Side-chain edits in a minibinder for a Lactococcus transcriptional regulator

The target is a helix-turn-helix transcriptional regulator from Lactococcus.

Target sequence: MEENSNFYLRLEELVRLSHKSNNQVERELGYPRNALNNYKGRGEPSAVRLLELASYFEVSPEFLIGKSLDKEVKSIKEIFERLNMAQRREIFELILDWILSLKESSLK

Starting binder: NKLSKMSIISLKFALKVLIESFKESVKELKEKGISKESYEKYKKKQKLFMDFLNLFDEEEKQKIFESEEFKEFQKEPDKILNQ

Backbone model:
């Protein structure tokens, strides 16, 4: 099986969670068609592309390539305090659901 | 106050990544047993997860802390293996 990089896996999930298509993200960043799909497999962006994508998704470059959560942890308090009640409840329920799945012995 | 939709999306994804990483460390303990490496990996992930939970207010934290599933999260690695 061809293995995708951490960069591509995180990019793919961020695009999915944003409810945007690859084409929409590419247009908003001024990228050519299929620019995002071309990272599949080997998944190595240029330094400039990494910084642009990290900025677009408002994550650190380190998070996007799978090296660190440190900056995300630091920013979480500010973001969390500004959530509305529906957003706060959604995050609370996500955490509780994932805690519940800790008892499972198999892959989901 | 203008909190972007993207920052909320990225917060949720970062939490998902952390929780999945913790679940992987628990699975590794169950499959391979306790080693220095697996113990340190579990404790590091446990600490990061607790740092996220401390962002909830006290009422929300109480609901999480009272769940039987969270008691599992706080167990020492050797107690995880004895289930």
């Amino acid at each position: 099986m061809e293995e995708n990089s951490n960069f591509y896996l995180r990019l793919e999930e961020l695009v999915r969670l944003s409810h945007k298509s690859n084409n929409q993200v590419e247009r908003e960043l001024g990228y050519p068609r299929n620019a995002l799909n071309n990272y599949k497999g080997r998944g190595e962006p240029s330094a400039v592309r990494l910084l642009e994508l990290a900025s677009y998704f408002e994550v650190s470059p380190e998070f996007l390539i799978g090296k660190s959560l440190d900056k995300e942890v630091k920013s979480i308090k500010e973001i969390f305090e500004r959530l509305n009640m529906a957003q706060r409840r959604e995050i609370f329920e996500l955490i509780l659901d994932w805690i519940l799945s800790l008892k499972e012995s198999s892959l989901k | 106050n203008k909190l972007s939709k993207m920052s909320i999306i990225s917060l949720k994804f970062a939490l998902k990544v952390l929780i999945e990483s913790f679940k992987e460390s628990v699975k590794e303990l169950k499959e391979k047993g306790i080693s220095k490496e697996s113990y340190e990996k579990y404790k590091k992930k446990q600490k990061l997860f607790m740092d996220f939970l401390n962002l909830f207010d006290e009422e929300e934290k109480q609901k999480i802390f009272e769940s039987e599933e969270f008691k599992e999260f706080q167990k020492e690695p050797d107690k995880i293996l004895n289930q």

All structures and binding effects described here are computed rather than measured.

The first candidate, L3V, is predicted to bind more tightly than the starting design and becomes the running best. The shorter loop residue keeps target R82 and L83 but releases I79. The contacts do not explain the gain.

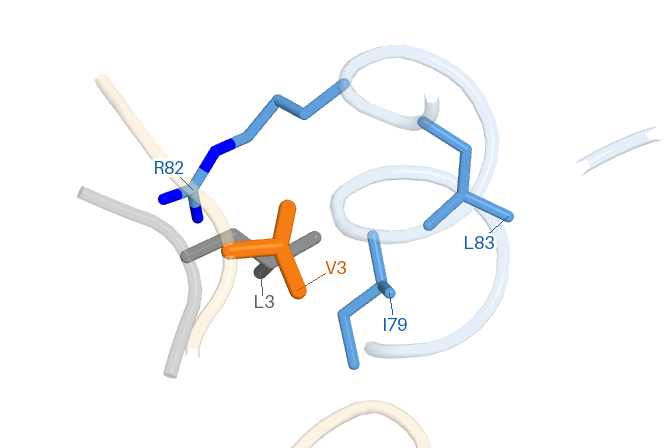
L3V near target I79, R82 and L83, with the old side chain gray, the new one orange and target residues blue. Only one of the repeated predictions is pictured each time, with dashes for its possible hydrogen bonds; the text counts only contacts that most of the models share.

In the modelled complex, the candidate with I9V, L11M and I19L binds far more favorably and becomes the running best. All lie in helix 1. V9 keeps target L17 and S18, while L19 adds a backbone hydrogen bond to target W98. M11 retains target I76, I79 and I91 and also reaches L83, plausibly because its flexible chain fits this hydrophobic patch. The edits share the credit.

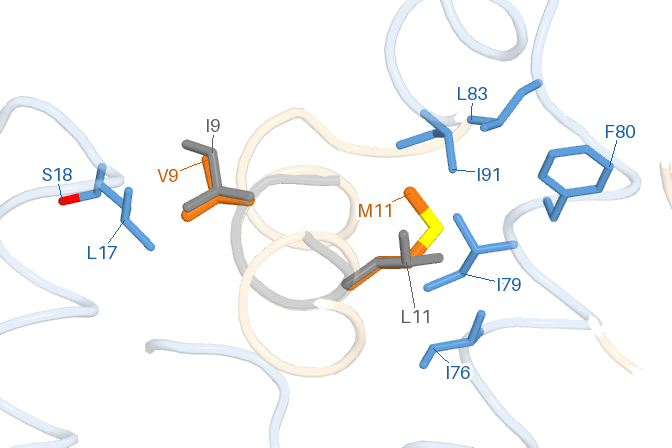
L11M and I9V near target L17, S18, I76, I79, L83 and I91.

There is reason to expect that V9I, M11L and F13L together weaken binding. I9 meets the same partners as valine, but L11 loses target L83 and L13 loses target L17. Either loss might matter.

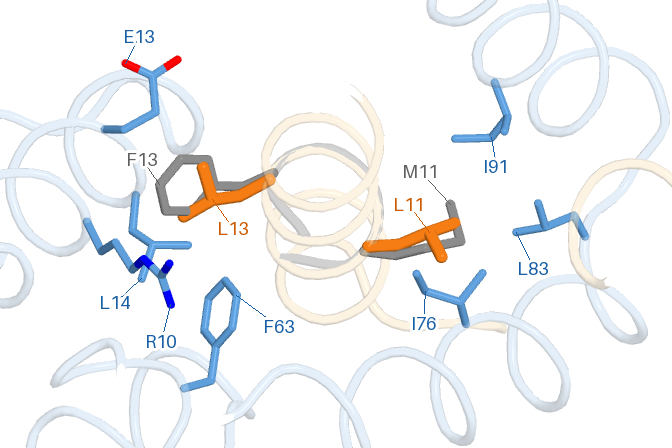
F13L and M11L near target R10, L14, F63, I76, L83 and I91.

M11L alone is predicted to lower affinity. Leucine keeps the target's isoleucines but again misses L83. This isolates a preference for methionine, whose longer, unbranched chain probably fills the patch better.

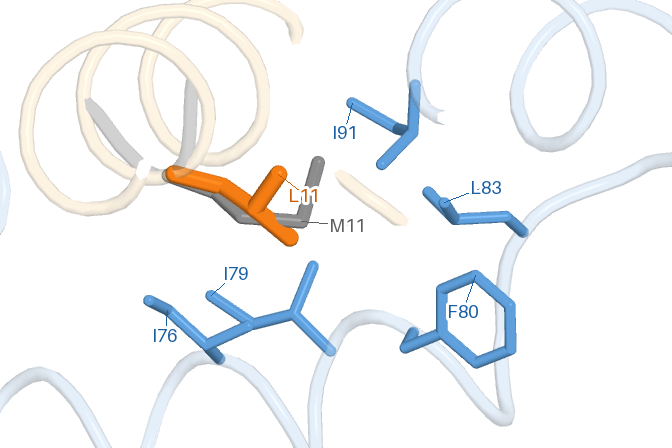
M11L among target I76, I79, F80, L83 and I91.

With M6R, L15I and E69S, the candidate is a worse predicted binder than the running best. R6 trades target S18 and F57 for a salt bridge with E28 and a hydrogen bond to the Y56 backbone, but brings its positive charge near target K20. I15 gains hydrophobic contacts, while S69 loses target K103. The new polar bonds may not repay the lost packing.

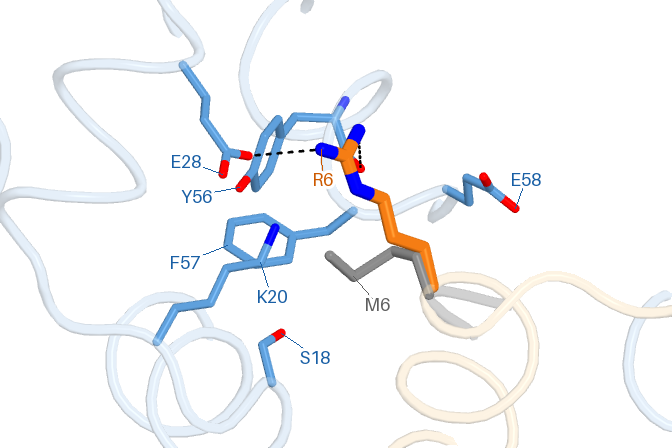
M6R near target S18, K20, E28, Y56, F57 and E58.

For L19F, K23R and F70Q, predicted binding suffers greatly. F19 reaches target I99 but forfeits the backbone bond to W98. R23 keeps target L102 while losing W98 and a hydrogen bond to S101, and Q70 sets a polar amide against target I99. The fit around target W98 appears disturbed.

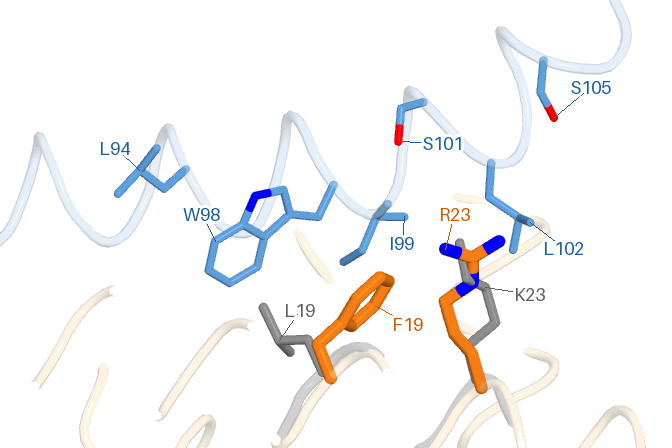
L19F and K23R near target W98, I99, S101 and L102.

The candidate with K2E, E60Y and E69I is expected to bind much more loosely. E2 loses a marginal contact with target R82, and Y60 gains a hydrogen bond to target R89. I69 keeps target I99 but leaves K103, whose charge suited glutamate. Binder L19 and K23 also lose their hydrogen bonds, so the cost may be widely spread.

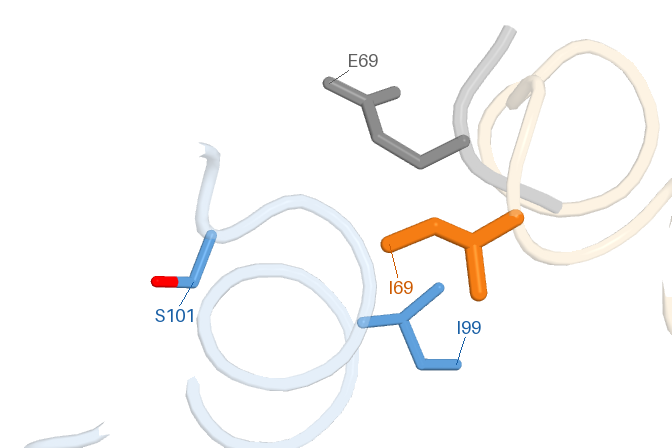
E69I near target I99 and S101, with the old binder laid onto the new pose.

In the model, F56K binds far less favorably than the running best. The phenylalanine, in the loop after helix 2, nestles among target F80, F92 and I95, whereas lysine finds no lasting partner. A charged chain is a poor substitute for a ring on this nonpolar surface, which suggests that F56 is an anchor.

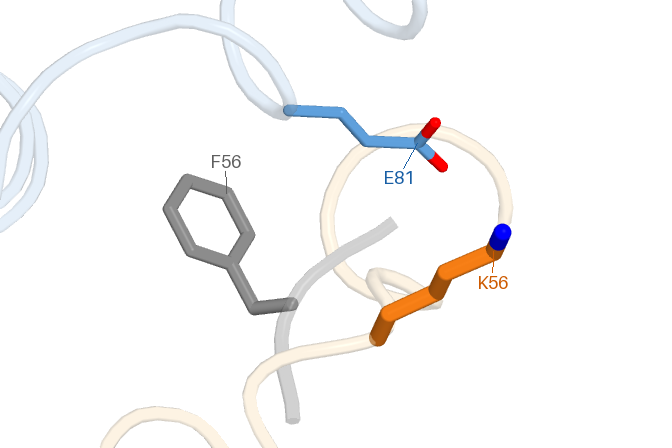
F56K near target E81, with the old binder laid onto the new pose.

Together, S4Q, S67Q and F73V are expected to make binding much weaker. Q4 loses serine's hydrogen bond to target E58. In helix 4, V73 leaves target W98 and only grazes L102, both of which the larger ring covered. Closer contact between Q67 and target I99 apparently cannot compensate.

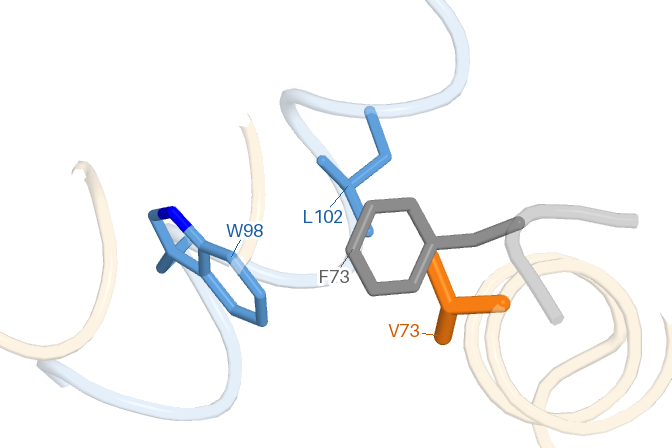
F73V beside target W98 and L102.

The combination K2V, L48Q and F49Y is predicted to roughly preserve affinity, and the running best stands. V2 gives up only a faint contact. In helix 2, Q48 keeps target V73 and adds a hydrogen bond to D70, while Y49 keeps a ring against target W98. These sites seem to tolerate polar groups, though gains and losses could be cancelling.

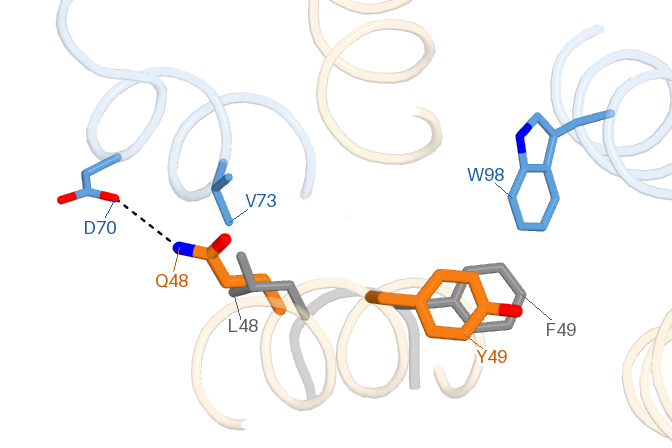
L48Q and F49Y near target D70, V73 and W98.

K23W gives a worse predicted binder than the running best. Lysine lies along target W98 and L102 and hydrogen-bonds to S101. Tryptophan keeps L102 and reaches S106 but loses the others, and binder L19 and F22 also lose interactions with W98. The bulky ring may unsettle its neighbors.

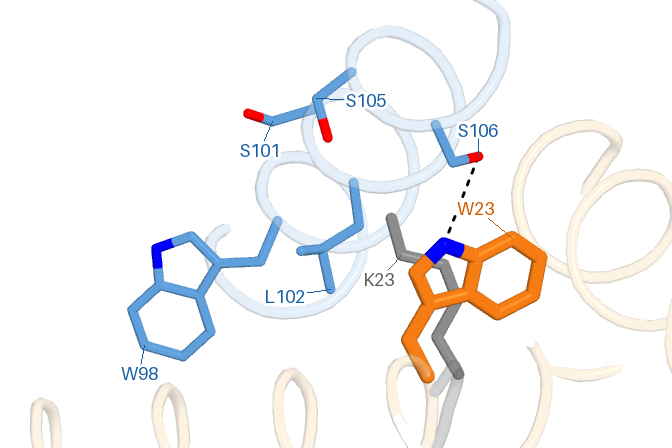
K23W near target W98, S101, L102, S105 and S106.

With S10A, M11L and K45R, computed binding suffers. Alanine lacks the hydroxyl that bonded to the target's F57 backbone, and R45 stays peripheral. L11 touches target F80 but misses L83. Since M11L is unfavorable alone, it may account for the decline.

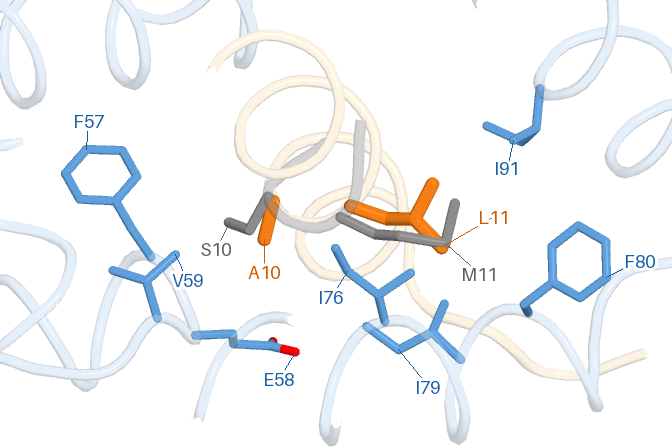
M11L and S10A near target F57, E58, I76, F80 and I91.

The candidate with S10F, D51E and L55M is predicted to bind much more loosely. F10 exchanges its hydrogen bond for broad hydrophobic contact, but binder A14 loses target F63 and E72, a hint of crowding. E51 fails to keep aspartate's salt bridge with target K77, while M55 retains leucine's partners.

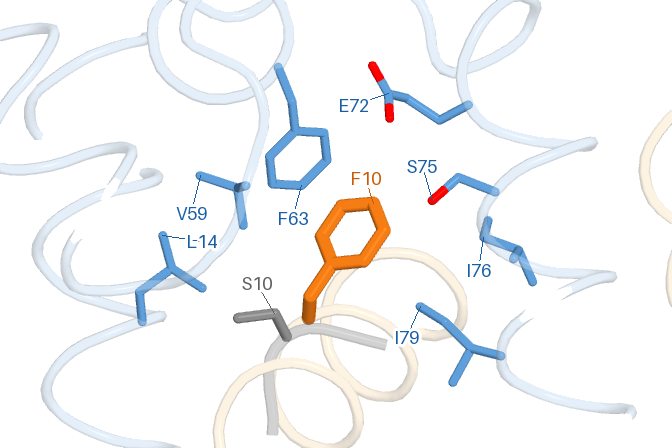
S10F among target V59, F63, E72, I76 and I79.

In the modelled complex, A14M, F49W and F56V together bind far less favorably. M14 extends to target V59, and W49 shifts from target W98 to I95. V56 merely brushes target F80 and F92. As with lysine, losing the ring at position 56 is a likely cause, though it is not isolated here.

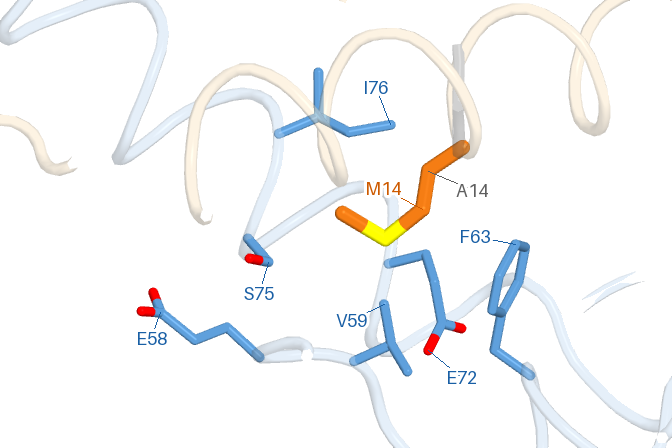
A14M among target V59, F63, E72 and I76.

There is reason to expect that S4Y weakens binding. Serine hydrogen-bonds to target E58, while tyrosine, like glutamine earlier, makes no persistent contact. A short side chain seems to place the donor where this loop needs it.

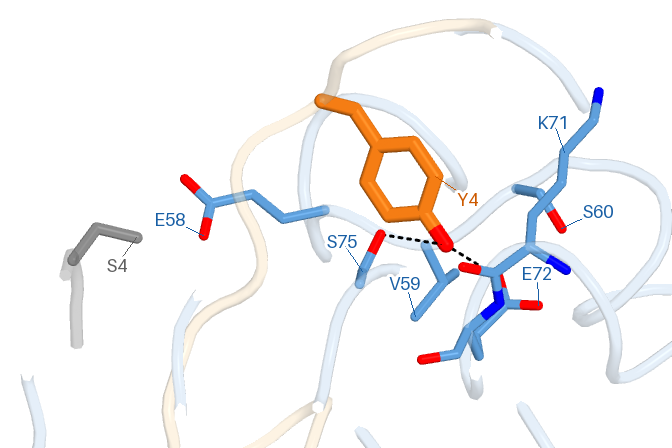
S4Y near target E58, V59 and E72, with the old binder laid onto the new pose.

M6N, F13Y and L19V together are predicted to lower affinity sharply. N6 bonds to the target's Y56 backbone but abandons S18 and F57. Y13 keeps phenylalanine's partners, and V19 loses the backbone bond to target W98. Thinner packing at both ends of helix 1 may be responsible.

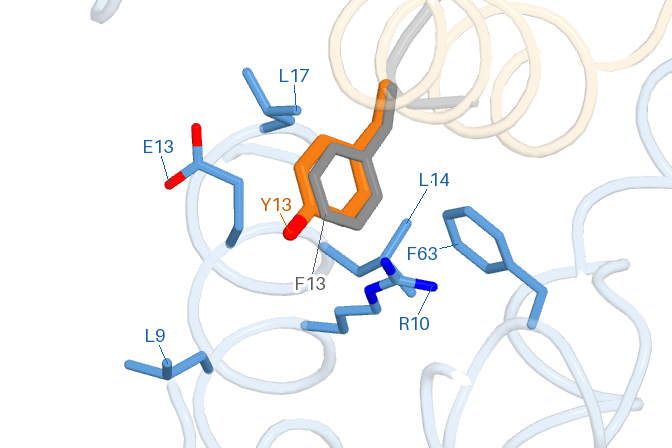
F13Y near target R10, E13, L14, L17 and F63.

With M11A, A14M and I64Y, the candidate is a far worse predicted binder. A11 retains only target I79, probably leaving a hollow in the hydrophobic patch. M14 trades target E72 for V59. In helix 3, Y64 trades target I95 for R89, and binder E60 and K63 slip off target F92.

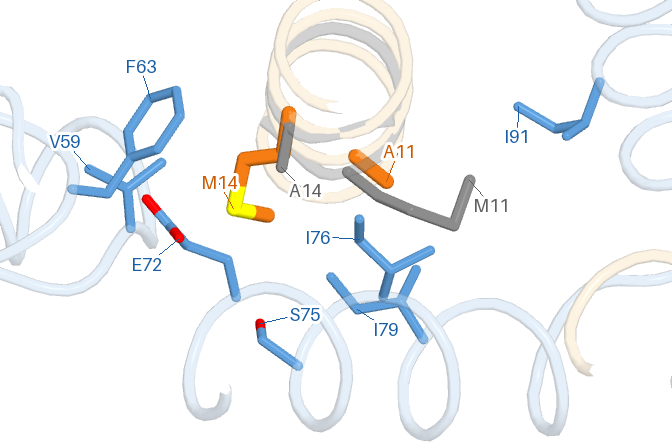
A14M and M11A near target V59, F63, I76, I79 and I91.

For F13L, S21N and F52L, predicted binding improves, making this the running best. L13 releases target L17, L52 releases target I76 and I91, and N21 stays peripheral. Meanwhile binder V9 reaches target L14, binder V17 reaches target R10, and binder K16 forms a salt bridge with target E13. Smaller side chains may let helix 1 settle differently. F13L's earlier setback could reflect the accompanying M11L, but its own effect remains unresolved.

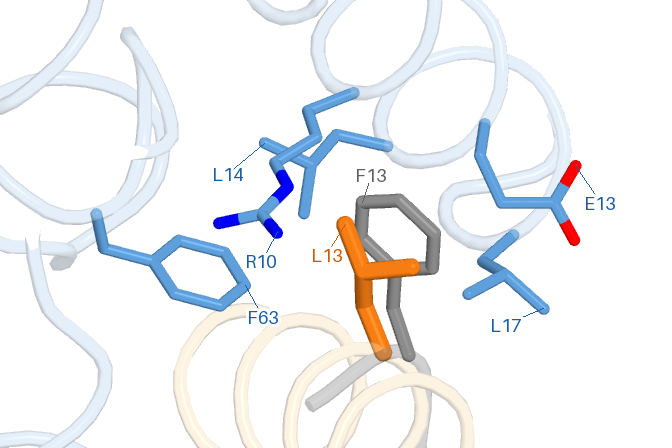
F13L near target R10, E13, L14, L17 and F63.

The candidate with L13E, A14W and L52M is expected to bind much more loosely. The new glutamate faces the target's own E13 and lies against nonpolar L14 and F63, likely incurring both repulsion and a cost for shedding water. W14 adds contacts, though its bulk may strain the fit, and M52 keeps target I95.

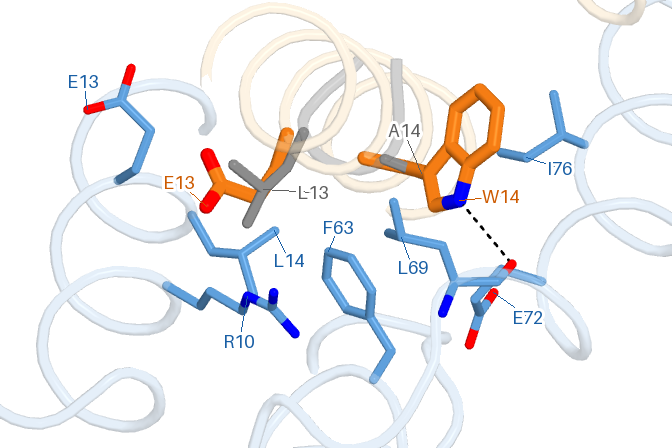
L13E and A14W near target E13, L14, F63, L69, E72 and I76.

The best design overall carries L3V, I9V, L11M, F13L, I19L, S21N and F52L. It has a confidently modelled interface and is predicted to bind far better than the start.

Final binder: NKVSKMSIVSMKLALKVLLENFKESVKELKEKGISKESYEKYKKKQKLFMDLLNLFDEEEKQKIFESEEFKEFQKEPDKILNQ

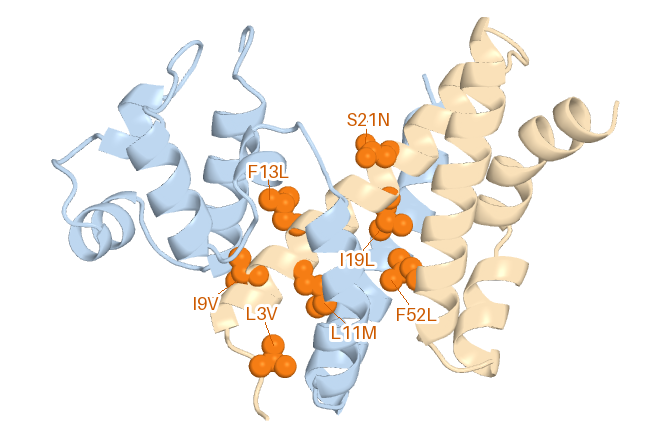
The final complex, with the target pale blue, the binder pale orange and side chains that differ from the start as orange spheres.

The predictions favor a largely hydrophobic interface built around the binder's helix 1. Single edits give the clearest support to methionine at 11 against target I76, I79 and I91, and phenylalanine at 56 against target F80, F92 and I95. They also favor valine at 3, serine at 4 for target E58, and lysine over tryptophan at 23 near target L102.

Combined edits more tentatively favor methionine at 6 by target Y56 and F57, a nonpolar residue at 13 by target L14 and F63, and leucine at 19 and phenylalanine at 73 by target W98. They argue against bulk at binder positions 10 and 14, a negative charge at 13, and small side chains at 11 or 56. Extra contacts alone do not ensure better predicted binding, especially when established hydrophobic packing is given up.